# Side-chain swaps in a minibinder against GTP pyrophosphokinase

The starting design was a 65-residue, three-helix minibinder, modelled against a largely helical face of GTP pyrophosphokinase from the Bacteroidota/Chlorobiota group.

Target sequence: MIELAVEIAAKGHRGQTDKYRQPYILHVLGVMGRCRTIEEKTVALLHDVVEDGHTTFAALRRKGFSEQIVEAVARLTRHAGERYDDFVERIAPDPLARAVKLADLEDNMDVRRSNRAMGQKDAERMEKYRRAWQRLARLHGGMDNETMDSR

Starting binder: MSKEFEDKLHEIVFEVLKEYGYLEEKEPEEFRILFEYIMSLGEGNTSPYTKEQRELIDRMAKRLQ

Backbone model:
């Protein structure tokens, strides 16, 4: 299934550029490269294809992606008008979506990608990413231990 | 890295570069550069982009314009 995911992402993001006018597919591959499992890498490849209008959740199901994968992509797809903090909280409960979002935030905050000085909007966006990362990283590391009774 | 994922990464890199008009048999360096970059991210590498990595990024950005 990862081979089908890369085909969808490569075709969908073809010619799309990021905020630095560089190929968007390189961000997608960067997120995938930061992930560990095949499931995480598959979701990483797909994480923006629905948000950017290149496919639909129904199409992904018809192509044979599991409900686990489609649900993770859905959690990673921000709704129109959704507050960013609410979006992050929708991601948080799903370990698969959470792992991919952590990788996405790390790639978005990768200073190697910047090709210009940081303006005020860039700093605000970076701080938003840092807060989301801290929230999810704390949960990702602490979720395994939160079920223990701490009297 | 597992042998199974390395084989999948070869295919992933091939598919992406093919979409940008590169063919591995004609342009094996672009394949190698992108493949090694992705592998390094899995190892936590945060070193500055190499000259060849920056050049690949720039060529891909121009390829479809």
């Amino acid at each position: 299934m990862i081979e089908l995911a890369v085909e969808i992402a490569a075709k969908g993001h073809r010619g799309q550029t990021d905020k630095y006018r560089q190929p968007y597919i390189l961000h997608v591959l960067g997120v995938m490269g930061r992930c560990r499992t095949i499931e995480e890498k598959t979701v990483a490849l797909l994480h923006d294809v629905v948000e950017d209008g290149h496919t639909t959740f129904a199409a992904l199901r018809r192509k044979g992606f599991s409900e686990q994968i489609v649900e993770a992509v859905a959690r990673l797809t921000r709704h129109a008008g959704e507050r960013y903090d609410d979006f992050v909280e929708r991601i948080a409960p799903d370990p698969l979506a959470r792992a991919v979002k952590l990788a996405d935030l790390e790639d978005n905050m990768d200073v190697r990608r910047s090709n210009r000085a940081m303006g005020q909007k860039d700093a605000e966006r970076m701080e938003k990413y840092r807060r989301a990362w801290q929230r999810l990283a704390r949960l990702h590391g602490g979720m395994d231990n939160e079920t223990m009774d701490s009297r | 890295m597992s042998k199974e994922f390395e084989d999948k990464l070869h295919e992933i890199v091939f598919e992406v570069l093919k979409e940008y008009g590169y063919l591995e048999e004609k342009e094996p360096e672009e394949f190698r550069i992108l493949f090694e970059y992705i592998m390094s991210l899995g190892e936590g590498n945060t070193s500055p982009y190499t000259k060849e990595q920056r050049e690949l990024i720039d060529r891909m950005a121009k390829r479809l314009q």

In binder helix 1, Ile12 and Val16 covered a hydrophobic patch including target Val6, Leu29 and Met32, while Glu19 paired with target Lys11 and Arg14. Helix 2 lay along the target from Leu29 to Arg34, the following loop reached target Arg112, and helix 3 rested on target Arg14, Gln22, Pro23 and Leu26.

All structures and changes in binding were computed predictions, not laboratory measurements. Each design was built on the running best, initially the starting design. Residues belong to the binder unless assigned to the target.

## 1. His10Phe/Tyr22Glu/Thr46Val

His10 and Tyr22 had no persistent target contact, and Thr46 only grazed target Arg112. The design came out far behind in the prediction and was dropped. It could not be placed reliably on the target, and the old contacts did not explain why.

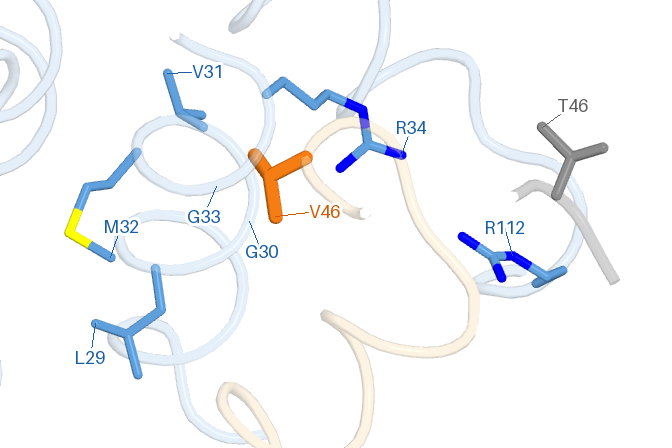
Thr46Val overlaid on the earlier pose near target Leu29 to Arg34 and Arg112, with the old side chain gray, the new one orange and target residues blue. Only one of the repeated predictions is pictured each time, with dashes for its possible hydrogen bonds; some don't hold up in repeat predictions, and the text doesn't count them.

## 2. Glu11Asp/Glu19Tyr/Ile57Ser

Glu11 sat near the like-charged target Glu3, Glu19 formed salt bridges with target Lys11 and Arg14, and Ile57 lay against target Gln22 and Leu26. The modelled interface deteriorated sharply, leaving no dependable placement. Removing a charged anchor and a hydrophobic contact together may have been too costly.

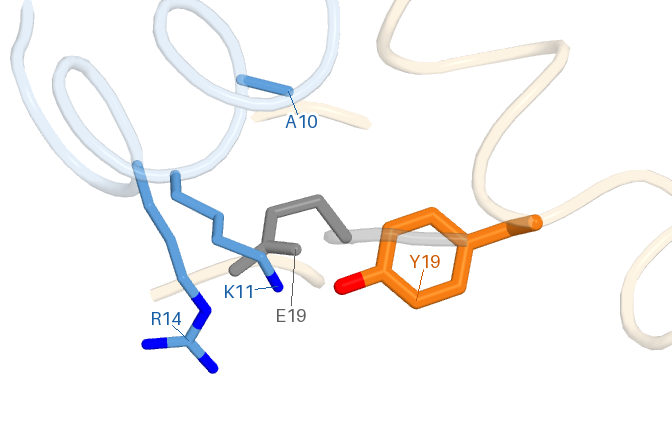
Glu19Tyr overlaid on the earlier pose, with target Ala10, Lys11 and Arg14.

## 3. Arg32Lys/Thr46Val

Arg32 had no lasting partner on the target, while Thr46 brushed target Arg112. This pair came out behind the starting design in the prediction. Lys32 and Val46 behaved like the residues they replaced, so the contacts offered no reason.

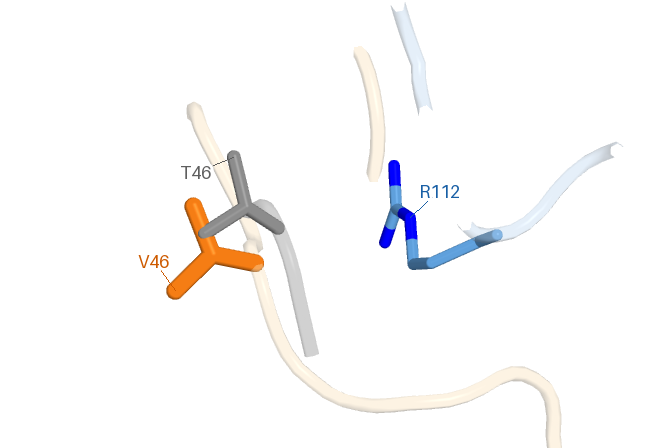
Thr46Val beside target Arg112.

## 4. Lys26Ser/Thr46Val

Both swaps lay in loops, where Lys26 made no stable target contact and Thr46 skimmed target Arg112. The modelled interface improved greatly, and this design became the running best.

Neither new side chain gained a contact, but the binder shifted. Met1 reached target Thr37 and Ile38, and Leu9 reached target Ile2, while Val16 left target Ile25 and Tyr20 left target Pro23. Altered loop preferences may have reseated the helices. Thr46Val had also appeared in two losing designs, and neither swap was tested alone, so neither could take the credit.

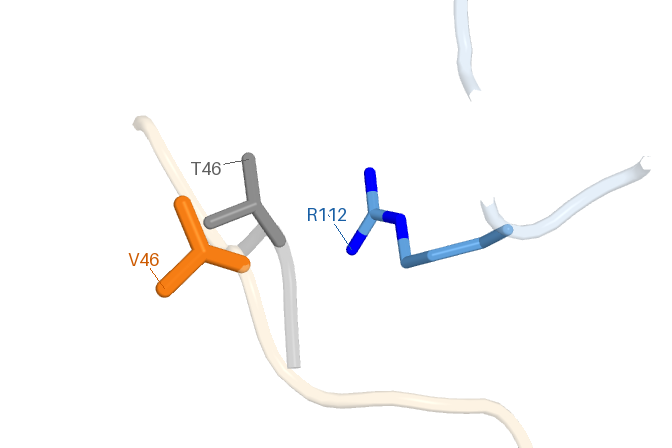
Thr46Val in its loop, with target Arg112.

## 5. Phe5Tyr/Leu9Met/Ala61Tyr

In the new running best, Phe5 touched target Ile38, Leu9 touched target Ile2 and Met32, and Ala61 sat on target Pro23. The prediction put the design far behind. Tyr5 and Tyr61 gained hydrogen bonds to target Lys41 and Arg21, respectively, but Met9 lost target Ile2 and the binder moved. The added bulk may have disturbed the fit more than the new bonds helped.

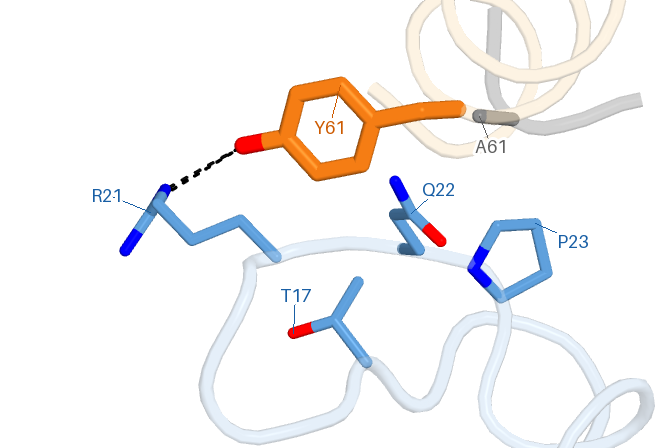
Ala61Tyr with target Thr17, Arg21, Gln22 and Pro23.

## 6. Gly21Gln/Ile57Tyr

Gly21 lay just within reach of target Arg14, and Ile57 rested on target Gln22 and Leu26. The modelled interface deteriorated severely. The binder adopted a different pose, in which neither new residue held a contact. The loop may have needed glycine's flexibility, or tyrosine may have been too large for the isoleucine site.

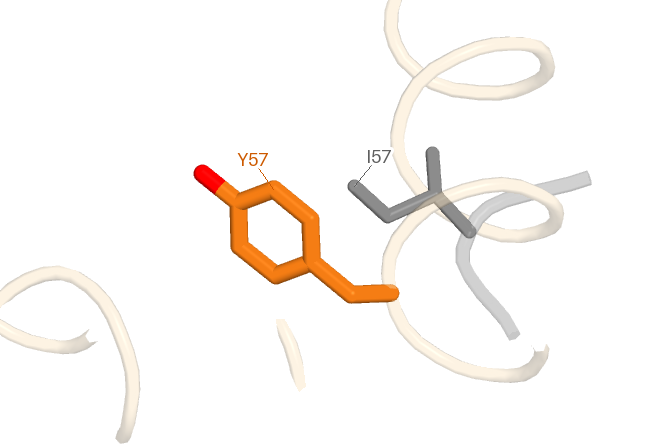
Ile57Tyr with the old binder overlaid on the new pose and no target residue near enough to draw.

## 7. Leu34Val/Ile38Val/Leu64Arg

Leu34 grazed target Leu26, Ile38 met target Leu29, and Leu64 leaned on target Arg14. The design came out behind in the prediction. Both valines kept the earlier contacts, whereas Arg64 touched target Gly15 instead. Repulsion from target Arg14 was a plausible cause, as was thinner packing by the valines.

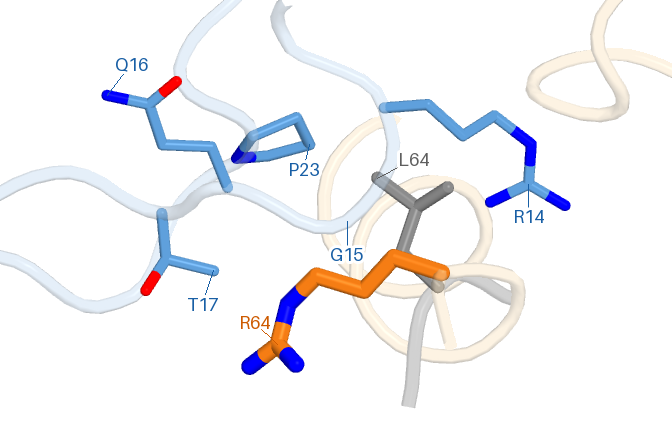
Leu64Arg with target Arg14 to Thr17 and Pro23.

## 8. Phe5Leu/Leu41Ala

Phe5 lay against target Ile38, and Leu41 against target Arg34. The design came out about level in the prediction and was not kept. Leu5 preserved its contact, but Ala41 hardly reached the target and Met1 lost its contacts. New packing by Met39 on target Leu29 and Gly33, and by Tyr37 on target Arg112, may have compensated.

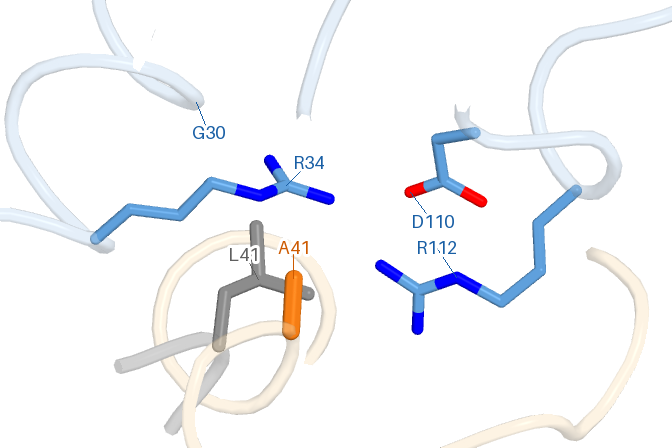
Leu41Ala with target Gly30, Arg34, Asp110 and Arg112.

## 9. Val13Ile/Tyr20Arg/Ile38Lys

Val13 touched target Val6 and Leu29, and Ile38 shared the latter. Tyr20 lay against target Glu7 and Lys11, hydrogen-bonding to the glutamate. The modelled interface deteriorated.

Ile13 kept the same partners. Arg20 gained a salt bridge to target Glu7 but brought positive charge close to target Lys11, while Lys38 bonded to the backbone of target Leu26. That repulsion, or the cost of placing lysine among leucines, probably outweighed the new bonds.

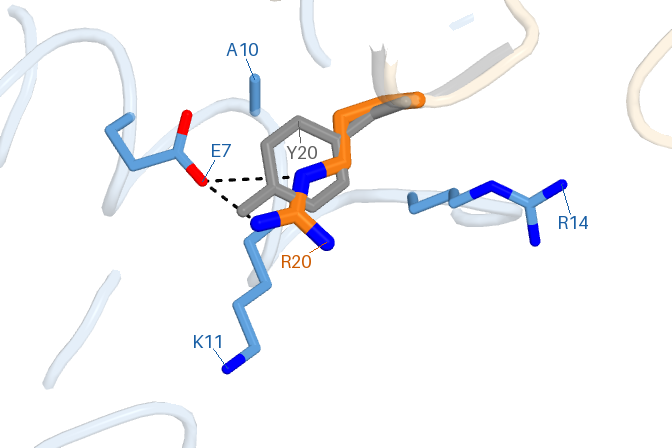
Tyr20Arg with target Glu7, Ala10, Lys11 and Arg14.

## 10. Val13Thr/Phe35Leu/Pro48Ala

Val13 sat on target Val6 and Leu29, while Phe35 and Pro48 only brushed target Met32 and Arg112, respectively. In the prediction, the design fell behind. Thr13 retained its partners and Leu35 reached target Leu29, but Ile38 lost that leucine and Tyr37 lost its hydrogen bond to target Arg112. A hydroxyl in the hydrophobic patch may have contributed.

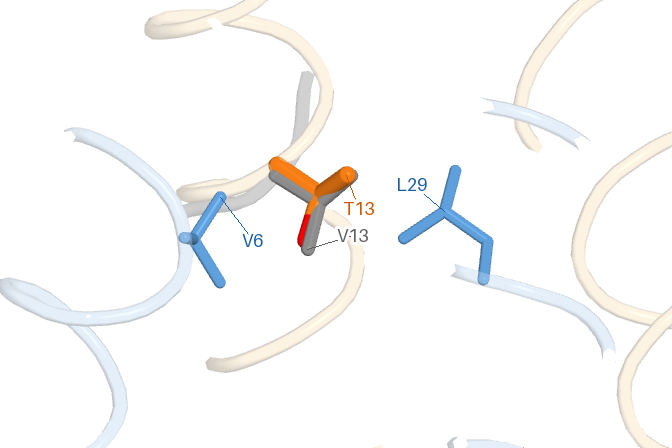
Val13Thr with target Val6 and Leu29.

## 11. Leu9Val/Leu41Gly

Leu9 contacted target Ile2 and Met32, and Leu41 contacted target Arg34. With both shortened, the modelled interface deteriorated. The new residues scarcely reached the target, and Tyr37 and Ser47 lost hydrogen bonds to target Arg112. Reduced packing was a likely cause, and glycine may also have loosened the end of helix 2.

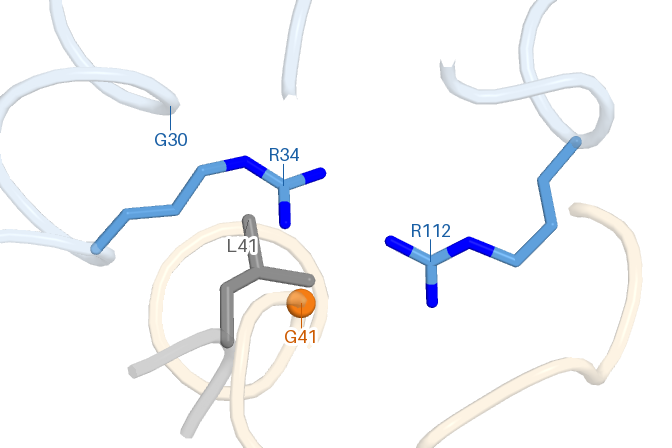
Leu41Gly with target Gly30, Arg34 and Arg112.

## 12. Ile12Val/Leu64Tyr

Ile12 rested on target Glu3, and Leu64 on target Arg14. The modelled interface was essentially unchanged, so the running best stood. Both contacts survived, and Tyr64 added target Gly15, suggesting that there was room for a ring but little to gain from it.

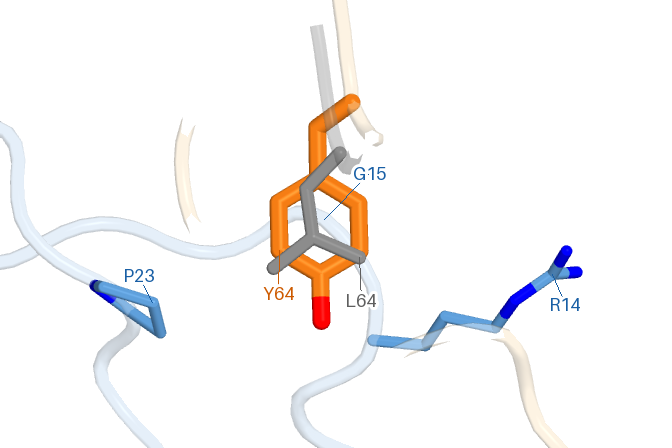
Leu64Tyr with target Arg14, Gly15 and Pro23.

## 13. Ile12Met/Gly21Arg

Ile12 touched target Glu3, and Gly21 made marginal contact with target Arg14. This design came out far behind in the prediction, with no reliable binding pose. Arginine could have repelled target Arg14 or strained the loop. As in design 6, a long side chain at position 21 accompanied a large loss, although the second swap again clouded the cause.

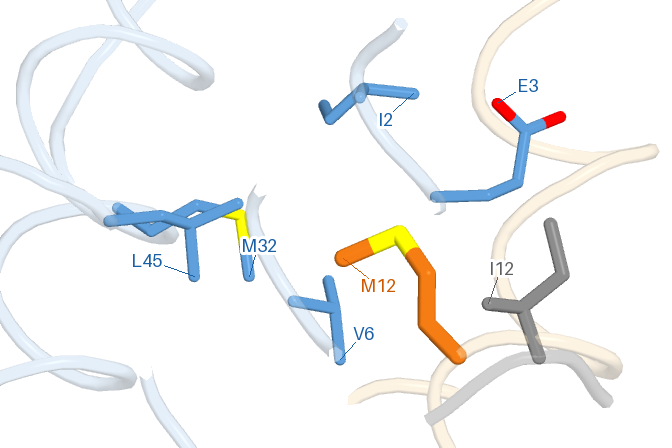
Ile12Met with target Ile2, Glu3, Val6, Met32 and Leu45.

## 14. Val13Ile/Tyr49Leu

Val13 lay against target Val6 and Leu29, and Tyr49 skimmed target Arg112. The prediction placed the design about even with the running best, which was retained. Ile13 held both partners, while Leu49 had no regular contact. The patch apparently tolerated a slightly larger hydrophobic residue, making Val13Ile a less likely cause of the loss in design 9.

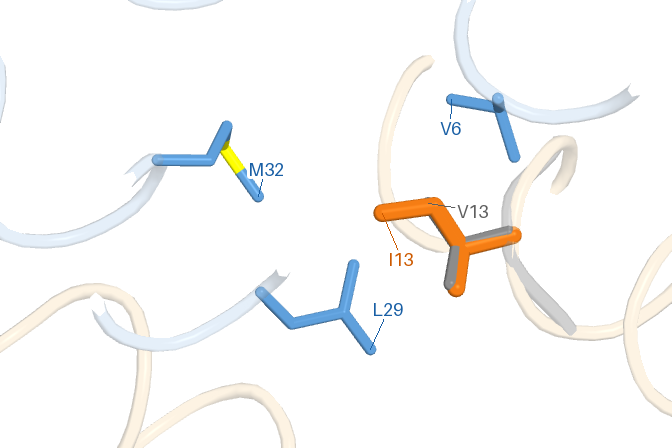
Val13Ile with target Val6, Leu29 and Met32.

## 15. Glu24Leu/Val46Ser

Glu24 had no consistent target partner, and Val46 grazed target Arg112. The modelled interface deteriorated greatly. The binder took a different pose, with neither new residue engaging the target. Direct contacts did not explain this, but it again suggested that the loops influenced how the helices sat.

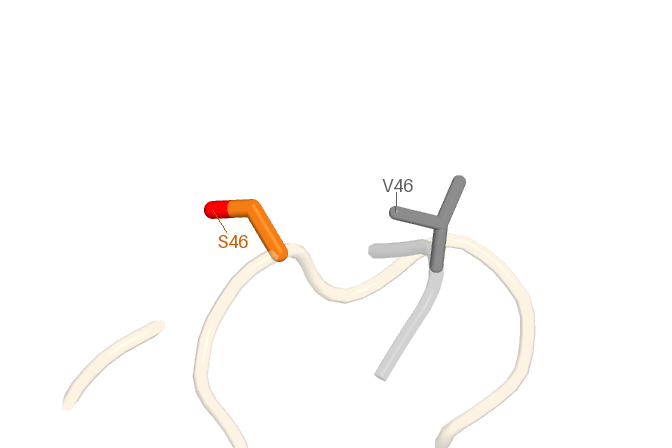
Val46Ser with the old binder overlaid on the new pose and no target residue within drawing range.

## 16. Val16Ile/Val46Pro

Val16 contacted target Val6 and Glu7, while Val46 lightly touched target Arg112. The pair came out behind in the prediction. The contacts were unchanged and gave no explanation, though crowding by isoleucine or a proline-constrained loop was possible.

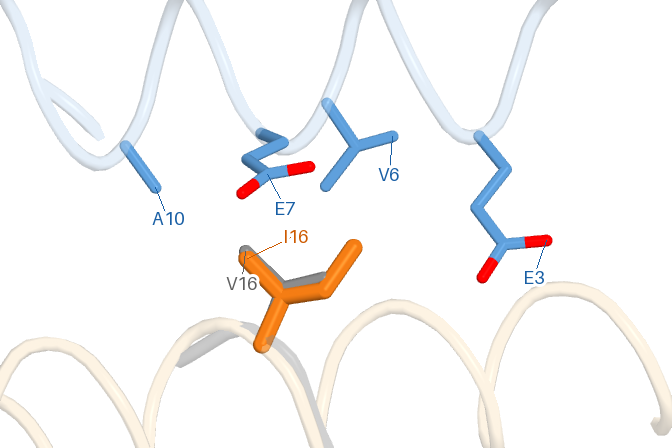
Val16Ile with target Glu3, Val6, Glu7 and Ala10.

## 17. His10Phe/Pro28Tyr/Leu64Glu

His10 and Pro28 made no sustained target contact, and Leu64 lay against target Arg14. The modelled interface improved, and all three swaps entered the running best.

Glu64 formed a salt bridge with target Arg14, hydrogen-bonded to the backbone of target Gly15 and Gln16, and touched target Thr17 and Pro23. The backbones of Gly21 and Arg63 also gained bonds to target Arg14. A carboxylate suits a loop offering both a positive charge and backbone amides. Phe10 and Tyr28 stayed out of the interface, making Glu64 the likeliest contributor, although no design isolated it.

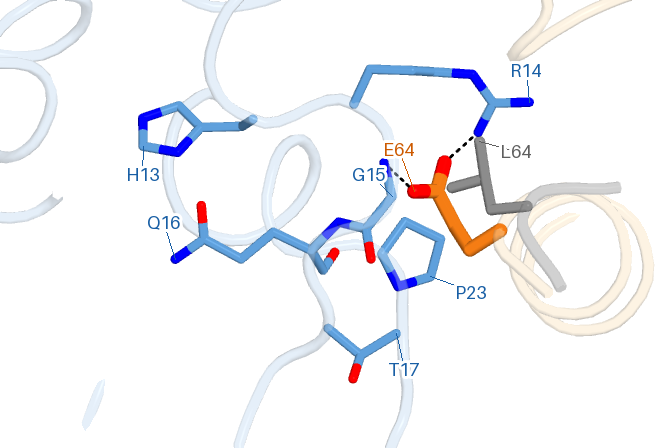
Leu64Glu with target His13 to Thr17 and Pro23.

## 18. Gly21Ala/Tyr49Arg

Gly21 now bonded through its backbone to target Arg14, and Tyr49 rested on target Arg112. The design finished roughly level in the prediction and was not carried forward. Ala21 kept the bond, suggesting that glycine was not essential. Arg49 lay against target Arg113 despite their like charges, and Arg54 lost its bond to the backbone of target Arg112, with no evident net cost.

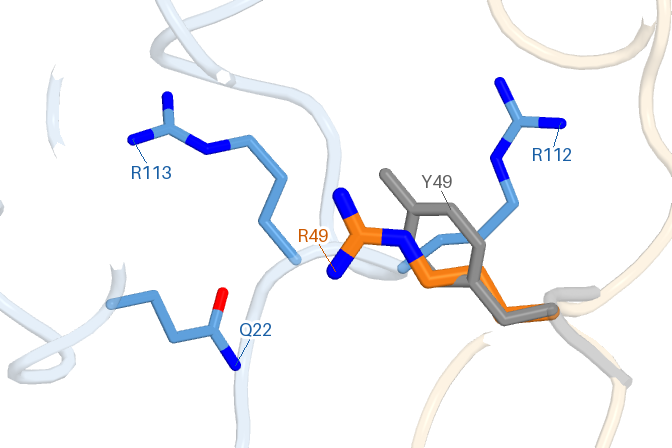
Tyr49Arg with target Gln22, Arg112 and Arg113.

## 19. Leu34Phe/Asn45Ile/Glu64Met

Leu34 brushed target Leu26, the Asn45 backbone bonded to target Arg112, and Glu64 held its polar network around target Arg14. The modelled interface deteriorated. Phe34 settled against target Leu26, but Ile45 lost the backbone bond and Met64 touched only target Gly15. The bonds from Gly21 and Arg63 to target Arg14 also disappeared, consistent with the carboxylate having organized this region.

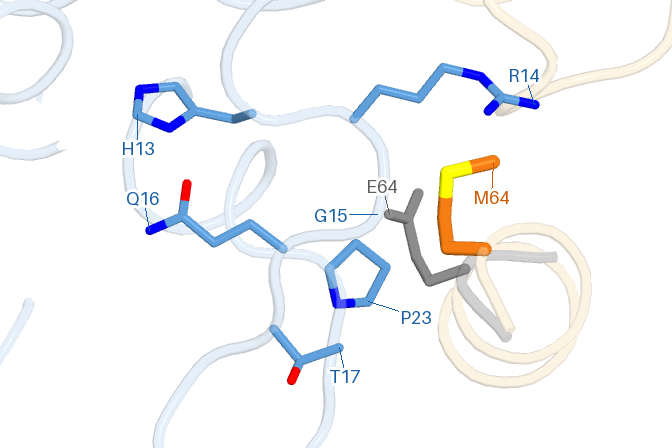
Glu64Met with target His13 to Thr17 and Pro23.

## The final design and what the target favors

Design 17 was the overall best, carrying Lys26Ser/Thr46Val and His10Phe/Pro28Tyr/Leu64Glu. It came out far ahead of the start in the prediction, with a confidently modelled interface.

Final binder: MSKEFEDKLFEIVFEVLKEYGYLEESEYEEFRILFEYIMSLGEGNVSPYTKEQRELIDRMAKREQ

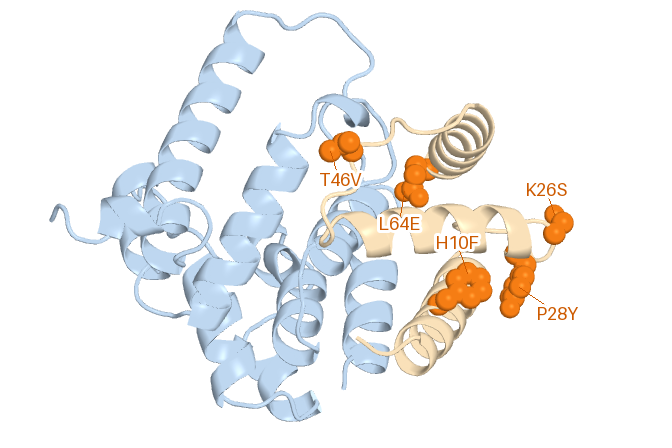
The final complex, with the target pale blue, the binder pale orange and side chains differing from the start as orange spheres.

The predictions favored hydrophobic cover for target Ile2, Val6, Leu26, Leu29, Met32 and Ile38. The binder supplied it through Met1, Phe5, Leu9, Ile12, Val13 and Val16, then Ile38 and Met39 in helix 2, and Ile57 and Met60 in helix 3. At the edges they favored polar partners: glutamate at position 64 for the target's Arg14 loop, tyrosines at 20 and 22 for the target stretch from Glu7 to Arg14, and hydrogen bonds to target Arg112 from Tyr37 and the nearby loop backbone. Ser26 and Val46 were favored as a pair despite making almost no contact.

Because swaps came in groups, the features to avoid remained inferences. The predictions disfavored designs with polar or charged residues at 13 or 38, arginine at 20 or 64, long side chains at 21, tyrosine at 61, serine or tyrosine at 57, or both Leu9 and Leu41 shortened. Extra hydrogen bonds were not sufficient in themselves, and appeared most useful where the hydrophobic fit was preserved.